# Redesigning a nanobody against a GGDEF domain-containing protein

The target is a GGDEF domain-containing protein from Actinomycetota.

Target sequence: MRGPEASVDSITDSVTGLPDGRVFSVVLDRKIALARRTLKPISIIYFELDEFDSFAPYVREHAMRSTSRVITNTVRESDTVCDLGDGVLVALLDDTSEAGAVWAADRVRNAHTDSPSRDIVTLSAGVACYPSHAMDPTDLLDAAKTACGSAKTHGPGRIEVAIEGDGF

Starting nanobody, numbered sequentially along the chain: EVQLVESGGGLVKPGGSLRLSCAASGFTSRILQMAWFRQAPGKEREFVSAINRRGSTEYADSVKGRFTISRDNAKNSLYLQMNSLRAEDTAVYYCAAMVQVSEAGEKAYWGQGTLVTVSS

Predicted complex (target, then binder):
Amino acid sequence: MRGPEASVDSITDSVTGLPDGRVFSVVLDRKIALARRTLKPISIIYFELDEFDSFAPYVREHAMRSTSRVITNTVRESDTVCDLGDGVLVALLDDTSEAGAVWAADRVRNAHTDSPSRDIVTLSAGVACYPSHAMDPTDLLDAAKTACGSAKTHGPGRIEVAIEGDGF
Amino acid sequence: EVQLVESGGGLVKPGGSLRLSCAASGFTSRILQMAWFRQAPGKEREFVSAINRRGSTEYADSVKGRFTISRDNAKNSLYLQMNSLRAEDTAVYYCAAMVQVSEAGEKAYWGQGTLVTVSS
């Protein structure tokens, strides 16, 4: 990993060309603050390539490049997609609640199934939504990550949604 | 139909307290979040505080430690306890709700507002 204060090129992953986790954290903070002020929802989809660590480096790179392209071609240009490393990709969907995020995740999964990357790896996903699942940016990402972990436990290639509390 | 009705506004001296209430009625769909906003004369409406279905809360920096949002789920009511009031808190305060109106759609509903004046 290059130093934290390197150029713009150093904050993107060379394989996927996507922004990294530092950029994601900054964007997430800003997007949640805006969503709070405008009374609009925002969603995270946390994607993980199943069994990523079991593949040779060339296979990992090919899978990441292919999967990142599927995600970026599926979500809107205004949405943010980042590469968090270790087979993890995240999408941040503006003005999108749970149902919309699940639908988007399902579209990514279906497009991935129809792509060359299906022959290499499967893709699990967890969905968490502001304000329903968390209101703090860190808690929201953690909720999406936990939902993705649950999806992996129940089987490869699944989409799961974070747990919502009782209310109003 | 869906209604949000605020009450509890009034005139108070600096350092004083007020408690705002918001009664929500007519909702047949899930309320995802309730919030307080305020608008001072000549300024844009700004976020004050919000609470979600899990009971998690958020506050604007300008009111943290002085204001407390709370709810009564049985009464579908939202409250804002405002302490240590300052002249800068003078505004019309609005209750708002984010409601899931379809599987993929949300809608914001707004109350009529209640005036809070903080003045010597």
């Amino acid at each position: 990993m290059r130093g934290p204060e390197a150029s713009v090129d150093s904050i993107t992953d060379s394989v996927t060309g996507l922004p990294d986790g530092r950029v994601f954290s900054v964007v997430l903070d800003r997007k949640i603050a805006l969503a709070r002020r405008t009374l609009k929802p925002i969603s995270i989809i946390y994607f993980e390539l199943d069994e990523f660590d079991s593949f040779a480096p060339y296979v990992r790179e090919h899978a990441m490049r292919s999967t990142s392209r599927v995600i970026t071609n599926t979500v809107r240009e205004s949405d943010t997609v980042c590469d968090l490393g270790d087979g993890v990709l995240v999408a941040l969907l503006d003005d999108t609640s749970e149902a919309g995020a699940v639908w988007a995740a399902d579209r990514v999964r279906n497009a991935h199934t129809d792509s060359p990357s299906r022959d290499i790896v499967t893709l699990s996903a967890g969905v968490a939504c502001y304000p329903s699942h968390a209101m703090d940016p860190t808690d929201l990402l953690d909720a999406a990550k936990t939902a993705c972990g649950s999806a992996k436990t129940h089987g490869p290639g699944r989409i799961e949604v974070a747990i919502e509390g009782d209310g109003f | 139909e869906v209604q949000l009705v605020e009450s509890g506004g009034g005139l108070v001296k600096p350092g004083g307290s007020l408690r705002l209430s918001c009664a929500a009625s007519g909702f047949t769909s899930r309320i995802l979040q309730m919030a307080w906003f305020r608008q001072a004369p000549g300024k844009e409406r700004e976020f004050v505080s919000a609470i979600n279905r899990r009971g998690s809360t958020e506050y604007a920096d300008s009111v943290k430690g002085r204001f407390t949002i709370s709810r009564d789920n049985a009464k579908n009511s939202l409250y804002l306890q405002m302490n240590s009031l300052r002249a800068e808190d003078t505004a019309v305060y609005y209750c708002a709700a984010m409601v899931q109106v379809s599987e993929a759609g949300e809608k914001a509903y707004w109350g009529q507002g209640t005036l809070v004046t903080v003045s010597s």

All structures and binding outcomes here come from computed models of the complex, not from measurements.

## What does leucine in place of Gln33 do?

Prediction: The modelled interaction gets stronger. In the binder's CDR1 loop, glutamine hydrogen bonds to target Tyr130 and rests against Pro131. Leucine gives up the bond but touches both Pro131 and Met135, suggesting that this patch suits a nonpolar side chain. Although a few CDR2 contacts disappear, this candidate becomes the working design.

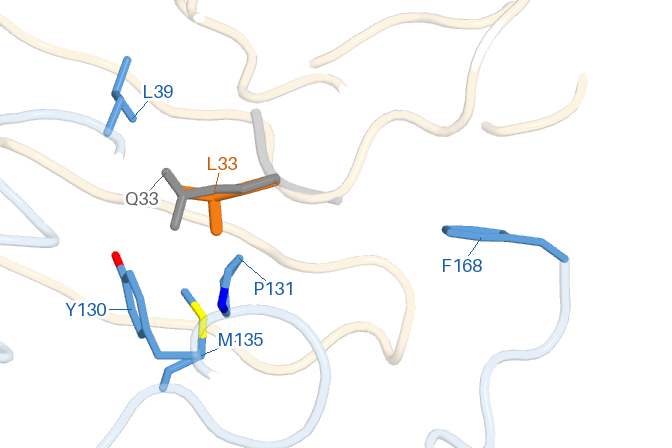
Leucine (orange) in place of Gln33 (gray), with target Tyr130, Pro131 and Met135 (blue). Throughout, dashed lines are the polar contacts of just the one model drawn; the description keeps to bonds found in a majority of the models.

## What about glutamine in place of Leu33 and histidine in place of Glu106?

Prediction: Binding is expected to weaken. Glutamine recovers its bond to target Tyr130 and loses Met135. In CDR3, histidine replaces a like-charge encounter with target Asp95 with a hydrogen bond, but drops the bond to Ser97. Undoing the leucine could explain the decline, so histidine's own effect is unclear.

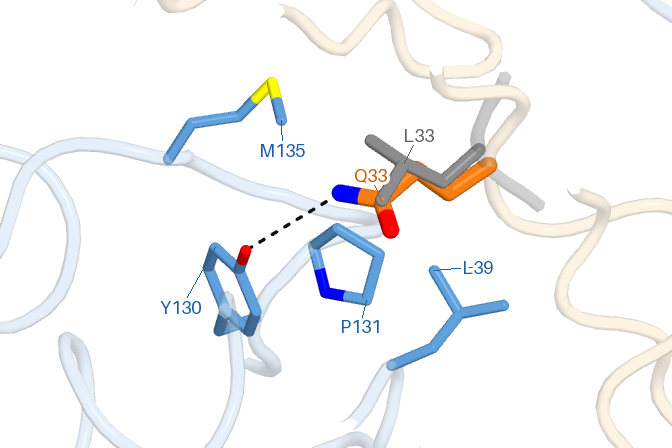
Glutamine in place of Leu33, with target Tyr130, Pro131 and Met135.

## How do alanine in place of Asn52 and tyrosine in place of Arg53 fare?

Prediction: This CDR2 pair is predicted to impair binding severely. Asparagine hydrogen bonds to the backbone of target Pro131 and leans on Met135, while alanine only grazes them. Tyrosine loses arginine's faint contact with the target's tail. The missing backbone bond is a plausible cause, though neither substitution is tested alone.

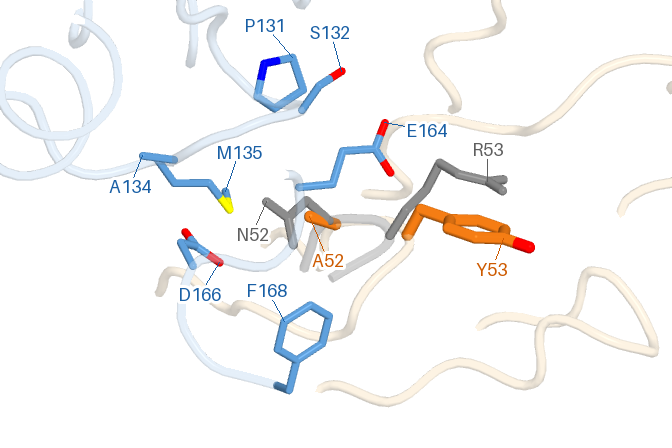
Alanine and tyrosine in place of Asn52 and Arg53, with target Pro131, Met135 and Phe168.

## What comes of glycine in place of Arg54 and phenylalanine in place of Ala104?

Prediction: The modelled interaction strengthens, and the working design takes both substitutions. Glycine sacrifices CDR2 hydrogen bonds to the backbone of target His133 and Glu164. In CDR3, where alanine merely brushes target Ser97, phenylalanine lies against Ala99, Gly100 and Trp103. Covering that surface with a ring may outweigh the lost bonds, although glycine could also contribute.

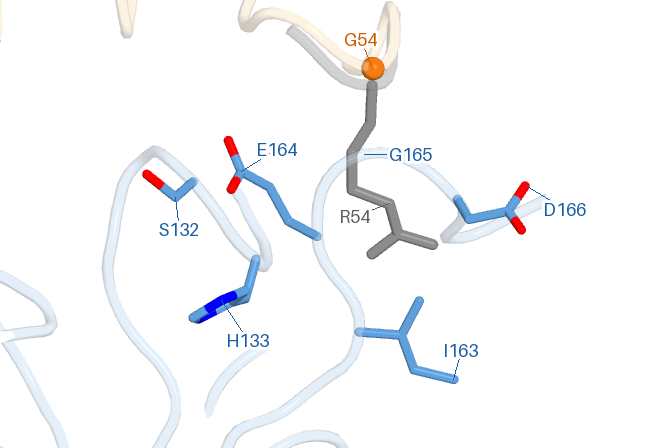
Glycine in place of Arg54, with target His133, Glu164 and Gly165.

## Do tyrosine in place of Ser56 and lysine in place of Glu58 matter?

Prediction: Modelled binding is about the same, and neither CDR2 substitution is kept. Tyrosine, like serine, hardly reaches the target. Glutamate forms a salt bridge with target Arg36, whereas lysine puts a positive charge beside that arginine and pairs with target Asp136. The new attraction may offset the cost.

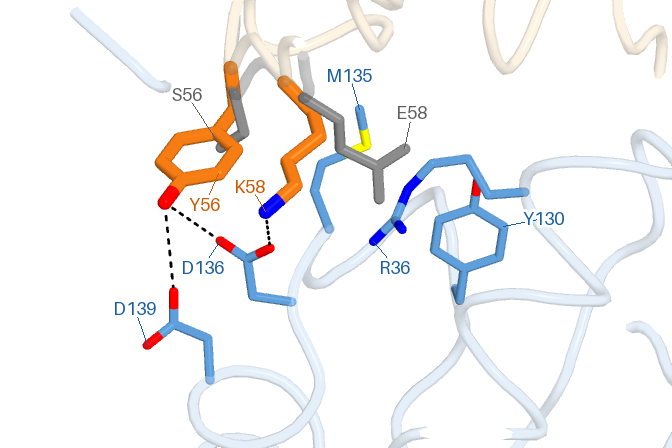
Tyrosine and lysine in place of Ser56 and Glu58, with target Arg36, Met135 and Asp136.

## What happens with proline in place of Leu33?

Prediction: Computed binding is far weaker. Leucine sits against target Pro131 and Met135, but the proline candidate cannot be placed reliably on the target, so there are no new contacts to read. Proline restricts the backbone and lacks an amide hydrogen, which may distort CDR1.

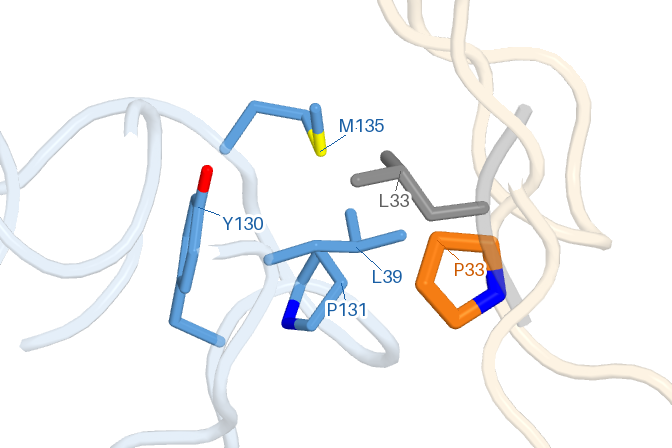
Proline in place of Leu33, with target Leu39, Pro131 and Met135.

## How about methionine in place of Ala50 and tryptophan in place of Glu106?

Prediction: The modelled interaction gets weaker. Methionine extends from CDR2 to target Arg36 and Met135, where alanine scarcely makes contact, and binder Glu58 loses its salt bridge to that arginine. Tryptophan meets target Lys40 and Pro41 but lacks glutamate's bond to Ser97. The added bulk may not repay these polar losses.

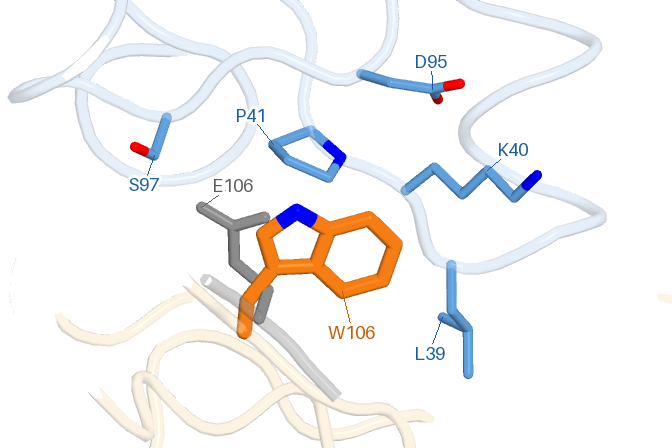
Tryptophan in place of Glu106, with target Lys40, Pro41 and Ser97.

## What is the effect of phenylalanine in place of Ala35?

Prediction: It is predicted to impair binding greatly. This alanine, at the end of CDR1, only skims target Leu39. With phenylalanine, no dependable arrangement of the complex emerges. The ring may simply lack room, but there are no contacts to confirm that.

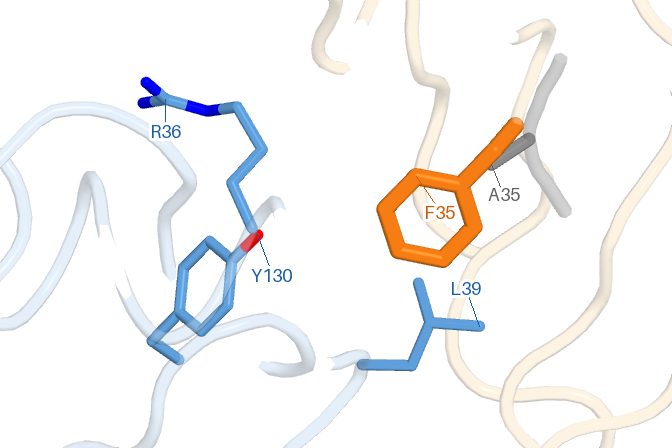
Phenylalanine in place of Ala35, with target Arg36, Leu39 and Tyr130.

## Where do phenylalanine in place of Leu32 and leucine in place of Ala108 lead?

Prediction: Modelled binding becomes much weaker. In the working design, Leu32 of CDR1 lightly touches target Pro131 and Ser132, while Ala108 of CDR3 fits against target Leu39. Enlarging both leaves the binder's placement uncertain. Crowding at either site is possible, and the two cannot be separated.

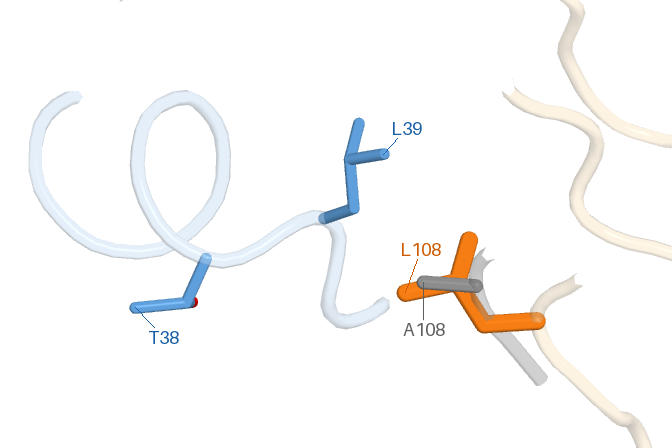
Leucine in place of Ala108, with target Thr38 and Leu39.

## What follows from lysine in place of Ala96 and tyrosine in place of Phe104?

Prediction: The modelled interaction weakens sharply. Lysine brings a charged side chain from the base of CDR3 against nonpolar target Leu39, which alanine hardly contacts. Tyrosine keeps target Ala99 and Gly100 but loses Trp103, and binder Glu106 lets go of the target. Burying a charge may be costly, though tyrosine could share the blame.

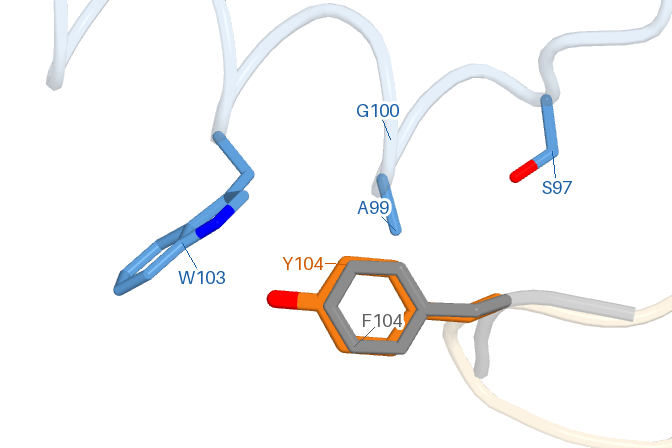
Tyrosine in place of Phe104, with target Ala99, Gly100 and Trp103.

## What do tryptophan in place of Ile51 and arginine in place of Asn52 do?

Prediction: Binding is expected to be far weaker. Tryptophan loses isoleucine's marginal contact with target Met135. Arginine bonds to the backbone of target Ser132 instead of Pro131, and binder Arg53 loses a salt bridge to target Glu164. Two larger neighbours may push CDR2 out of position.

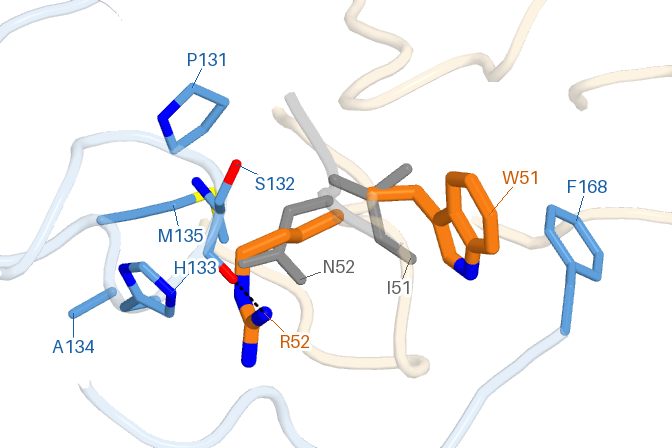
Tryptophan and arginine in place of Ile51 and Asn52, with target Pro131, Ser132 and Met135.

## How does phenylalanine in place of Ile51 fare?

Prediction: This substitution is predicted to impair binding. Isoleucine grazes target Met135, while the ring finds no lasting partner. Nearby, binder Asn52 loses its packing against target Pro131, and binder Arg53 again loses its salt bridge. The effect looks indirect, as though isoleucine helps hold the loop in shape.

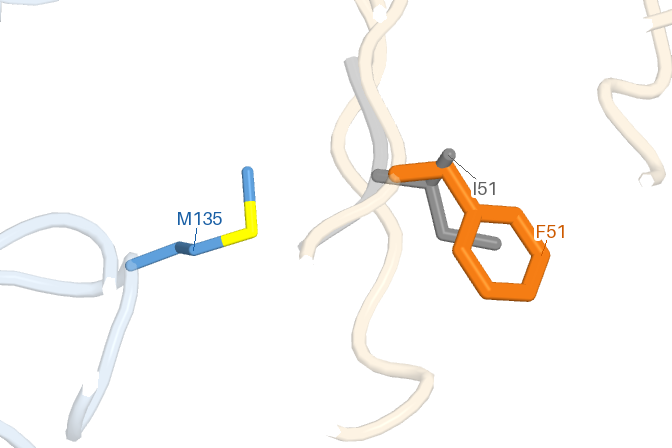
Phenylalanine in place of Ile51, with target Met135.

## What about tyrosine in place of both Asn52 and Glu58?

Prediction: The modelled interaction gets much weaker. Binder Tyr52 still touches target Pro131 and Met135 but lacks asparagine's backbone bond. Binder Tyr58 trades the salt bridge with target Arg36 for a hydrogen bond. Every candidate replacing Asn52 loses the same backbone bond and does badly, which points to its importance, although each carries a second substitution.

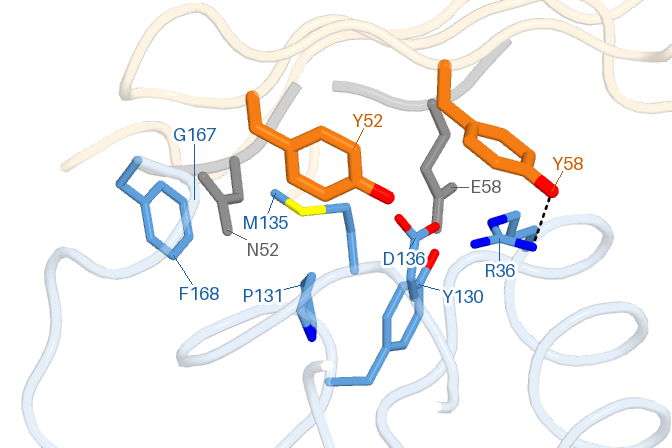
Tyrosines in place of Asn52 and Glu58, with target Arg36, Pro131, Met135 and Asp136.

## What happens with aspartate in place of Glu58?

Prediction: Computed binding is essentially unchanged, so the working design keeps glutamate. The shorter acid preserves the salt bridge with target Arg36 while giving up packing against Arg36 and Met135. That packing apparently adds little here.

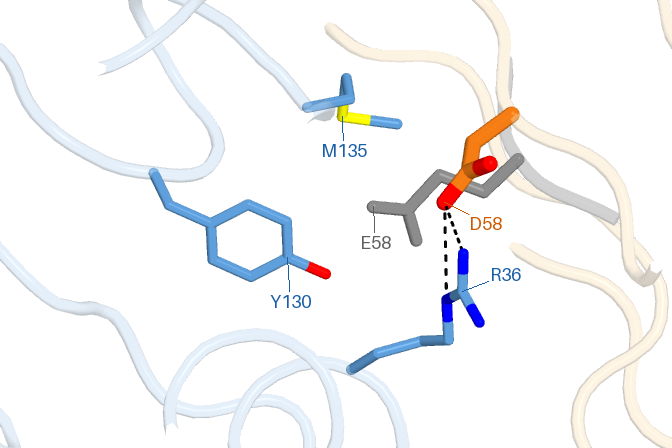
Aspartate in place of Glu58, with target Arg36, Tyr130 and Met135.

## Do tryptophan in place of Leu33 and valine in place of Phe104 matter?

Prediction: Together they are predicted to impair binding heavily. Tryptophan keeps target Pro131 but exchanges Met135 for Leu39, while binder Asn52 and Met98 lose their packing against that proline. Valine reaches only target Ala99, leaving Gly100 and Trp103. One side chain may be too large and the other too small.

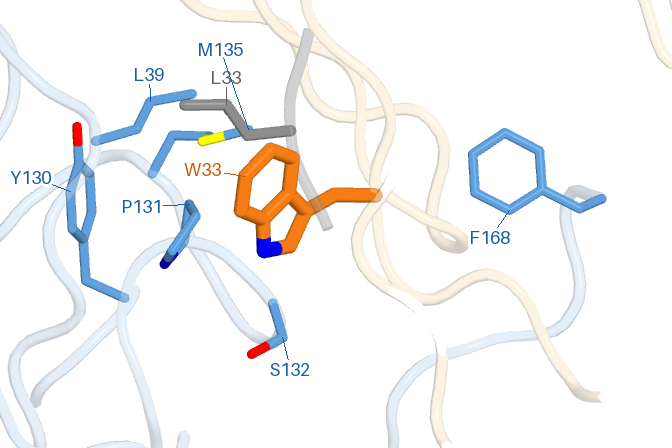
Tryptophan in place of Leu33, with target Leu39, Pro131 and Met135.

## How about alanine in place of Glu58 and threonine in place of Glu106?

Prediction: Modelled binding is stronger, and both substitutions join the working design. Alanine retains contact with target Met135 but forfeits the Arg36 salt bridge. Threonine stays against target Pro41 and removes a negative charge near Asp95, while binder Gln100 takes over hydrogen bonding to target Ser97. Relief of repulsion is a reasonable explanation, but neither substitution can take sole credit. Binder Phe104 also loses contact with target Trp103, so that contact seems dispensable.

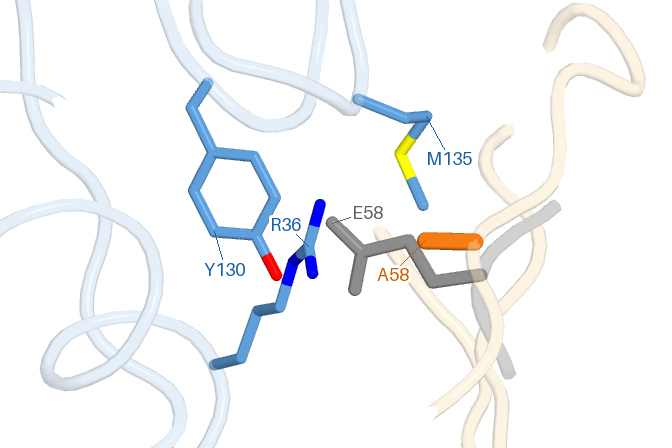
Alanine in place of Glu58, with target Arg36, Tyr130 and Met135.

## What comes of tryptophan in place of Ala50 and isoleucine in place of Ala97?

Prediction: The modelled interaction becomes far weaker. Tryptophan reaches well beyond alanine to target Arg36, Tyr130 and Met135, but the binder's framework residues Phe37 and Phe47 lose target Arg37 and Arg36, respectively. In CDR3, isoleucine only brushes target Leu39, as alanine does. The large ring may wedge the framework away from the target helix.

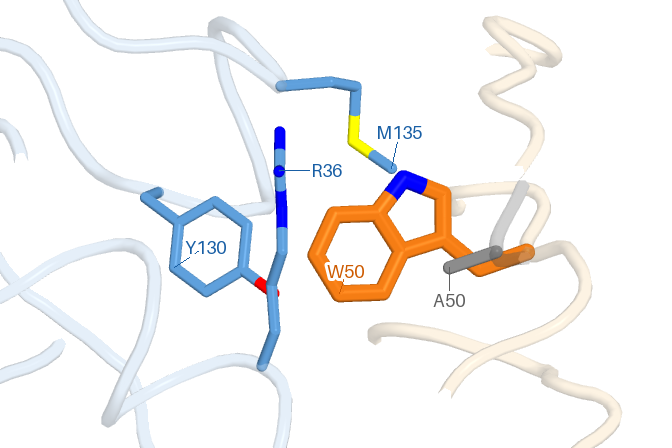
Tryptophan in place of Ala50, with target Arg36, Tyr130 and Met135.

## What is the effect of tyrosine in place of Gly55?

Prediction: Computed binding holds about steady, and the substitution is left out. Neither residue at this CDR2 position makes sustained contact with the target, which probably explains the tolerance.

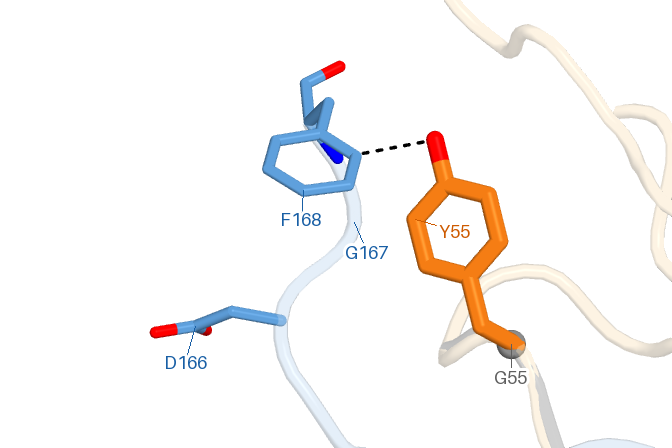
Tyrosine in place of Gly55, with target Asp166, Gly167 and Phe168.

## The resulting design and what the target wants

The best design has leucine in place of Gln33, glycine in place of Arg54, alanine in place of Glu58, phenylalanine in place of Ala104 and threonine in place of Glu106. Its predicted binding is far stronger than the starting nanobody's, and its interface is modelled with confidence.

Final sequence: EVQLVESGGGLVKPGGSLRLSCAASGFTSRILLMAWFRQAPGKEREFVSAINRGGSTAYADSVKGRFTISRDNAKNSLYLQMNSLRAEDTAVYYCAAMVQVSEFGTKAYWGQGTLVTVSS

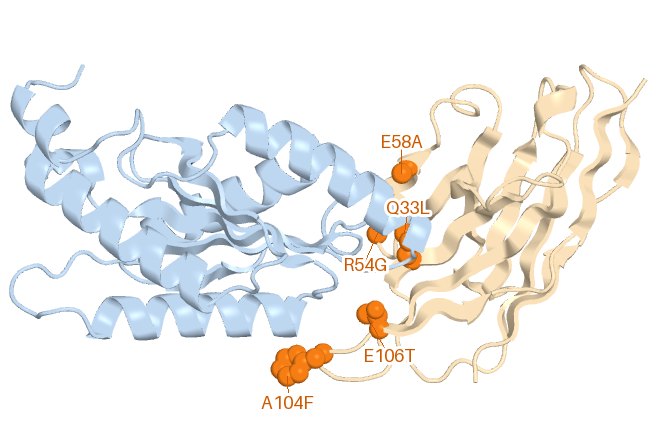
The final complex, with the target pale blue, the binder pale orange and the substituted side chains as orange spheres.

The predictions favor moderately sized side chains against target Pro131 and Met135: nonpolar leucine at binder position 33, the only substitution to help on its own, and asparagine at 52 for its backbone hydrogen bond. Binder Phe37, Met98, Ala108 and Trp110 supply nonpolar contacts around target Leu39, while binder Phe47 rests against target Arg36.

On the evidence of paired substitutions, they also favor phenylalanine at binder position 104, over target Ala99 and Gly100, and small, uncharged residues at binder positions 54, 58 and 106. Salt bridges remain from binder Arg30 and Arg53 to target Glu164, and from binder Glu44 to target Arg37.

In the binder, the models argue against proline at 33 and aromatic rings at 35 or 51. Less directly, they discourage replacing Asn52, adding bulk at 32, 33, 50 or 108, and placing a charge at 96. A larger side chain often gains contacts of its own while its neighbours lose theirs, so each substitution is best judged across the whole interface.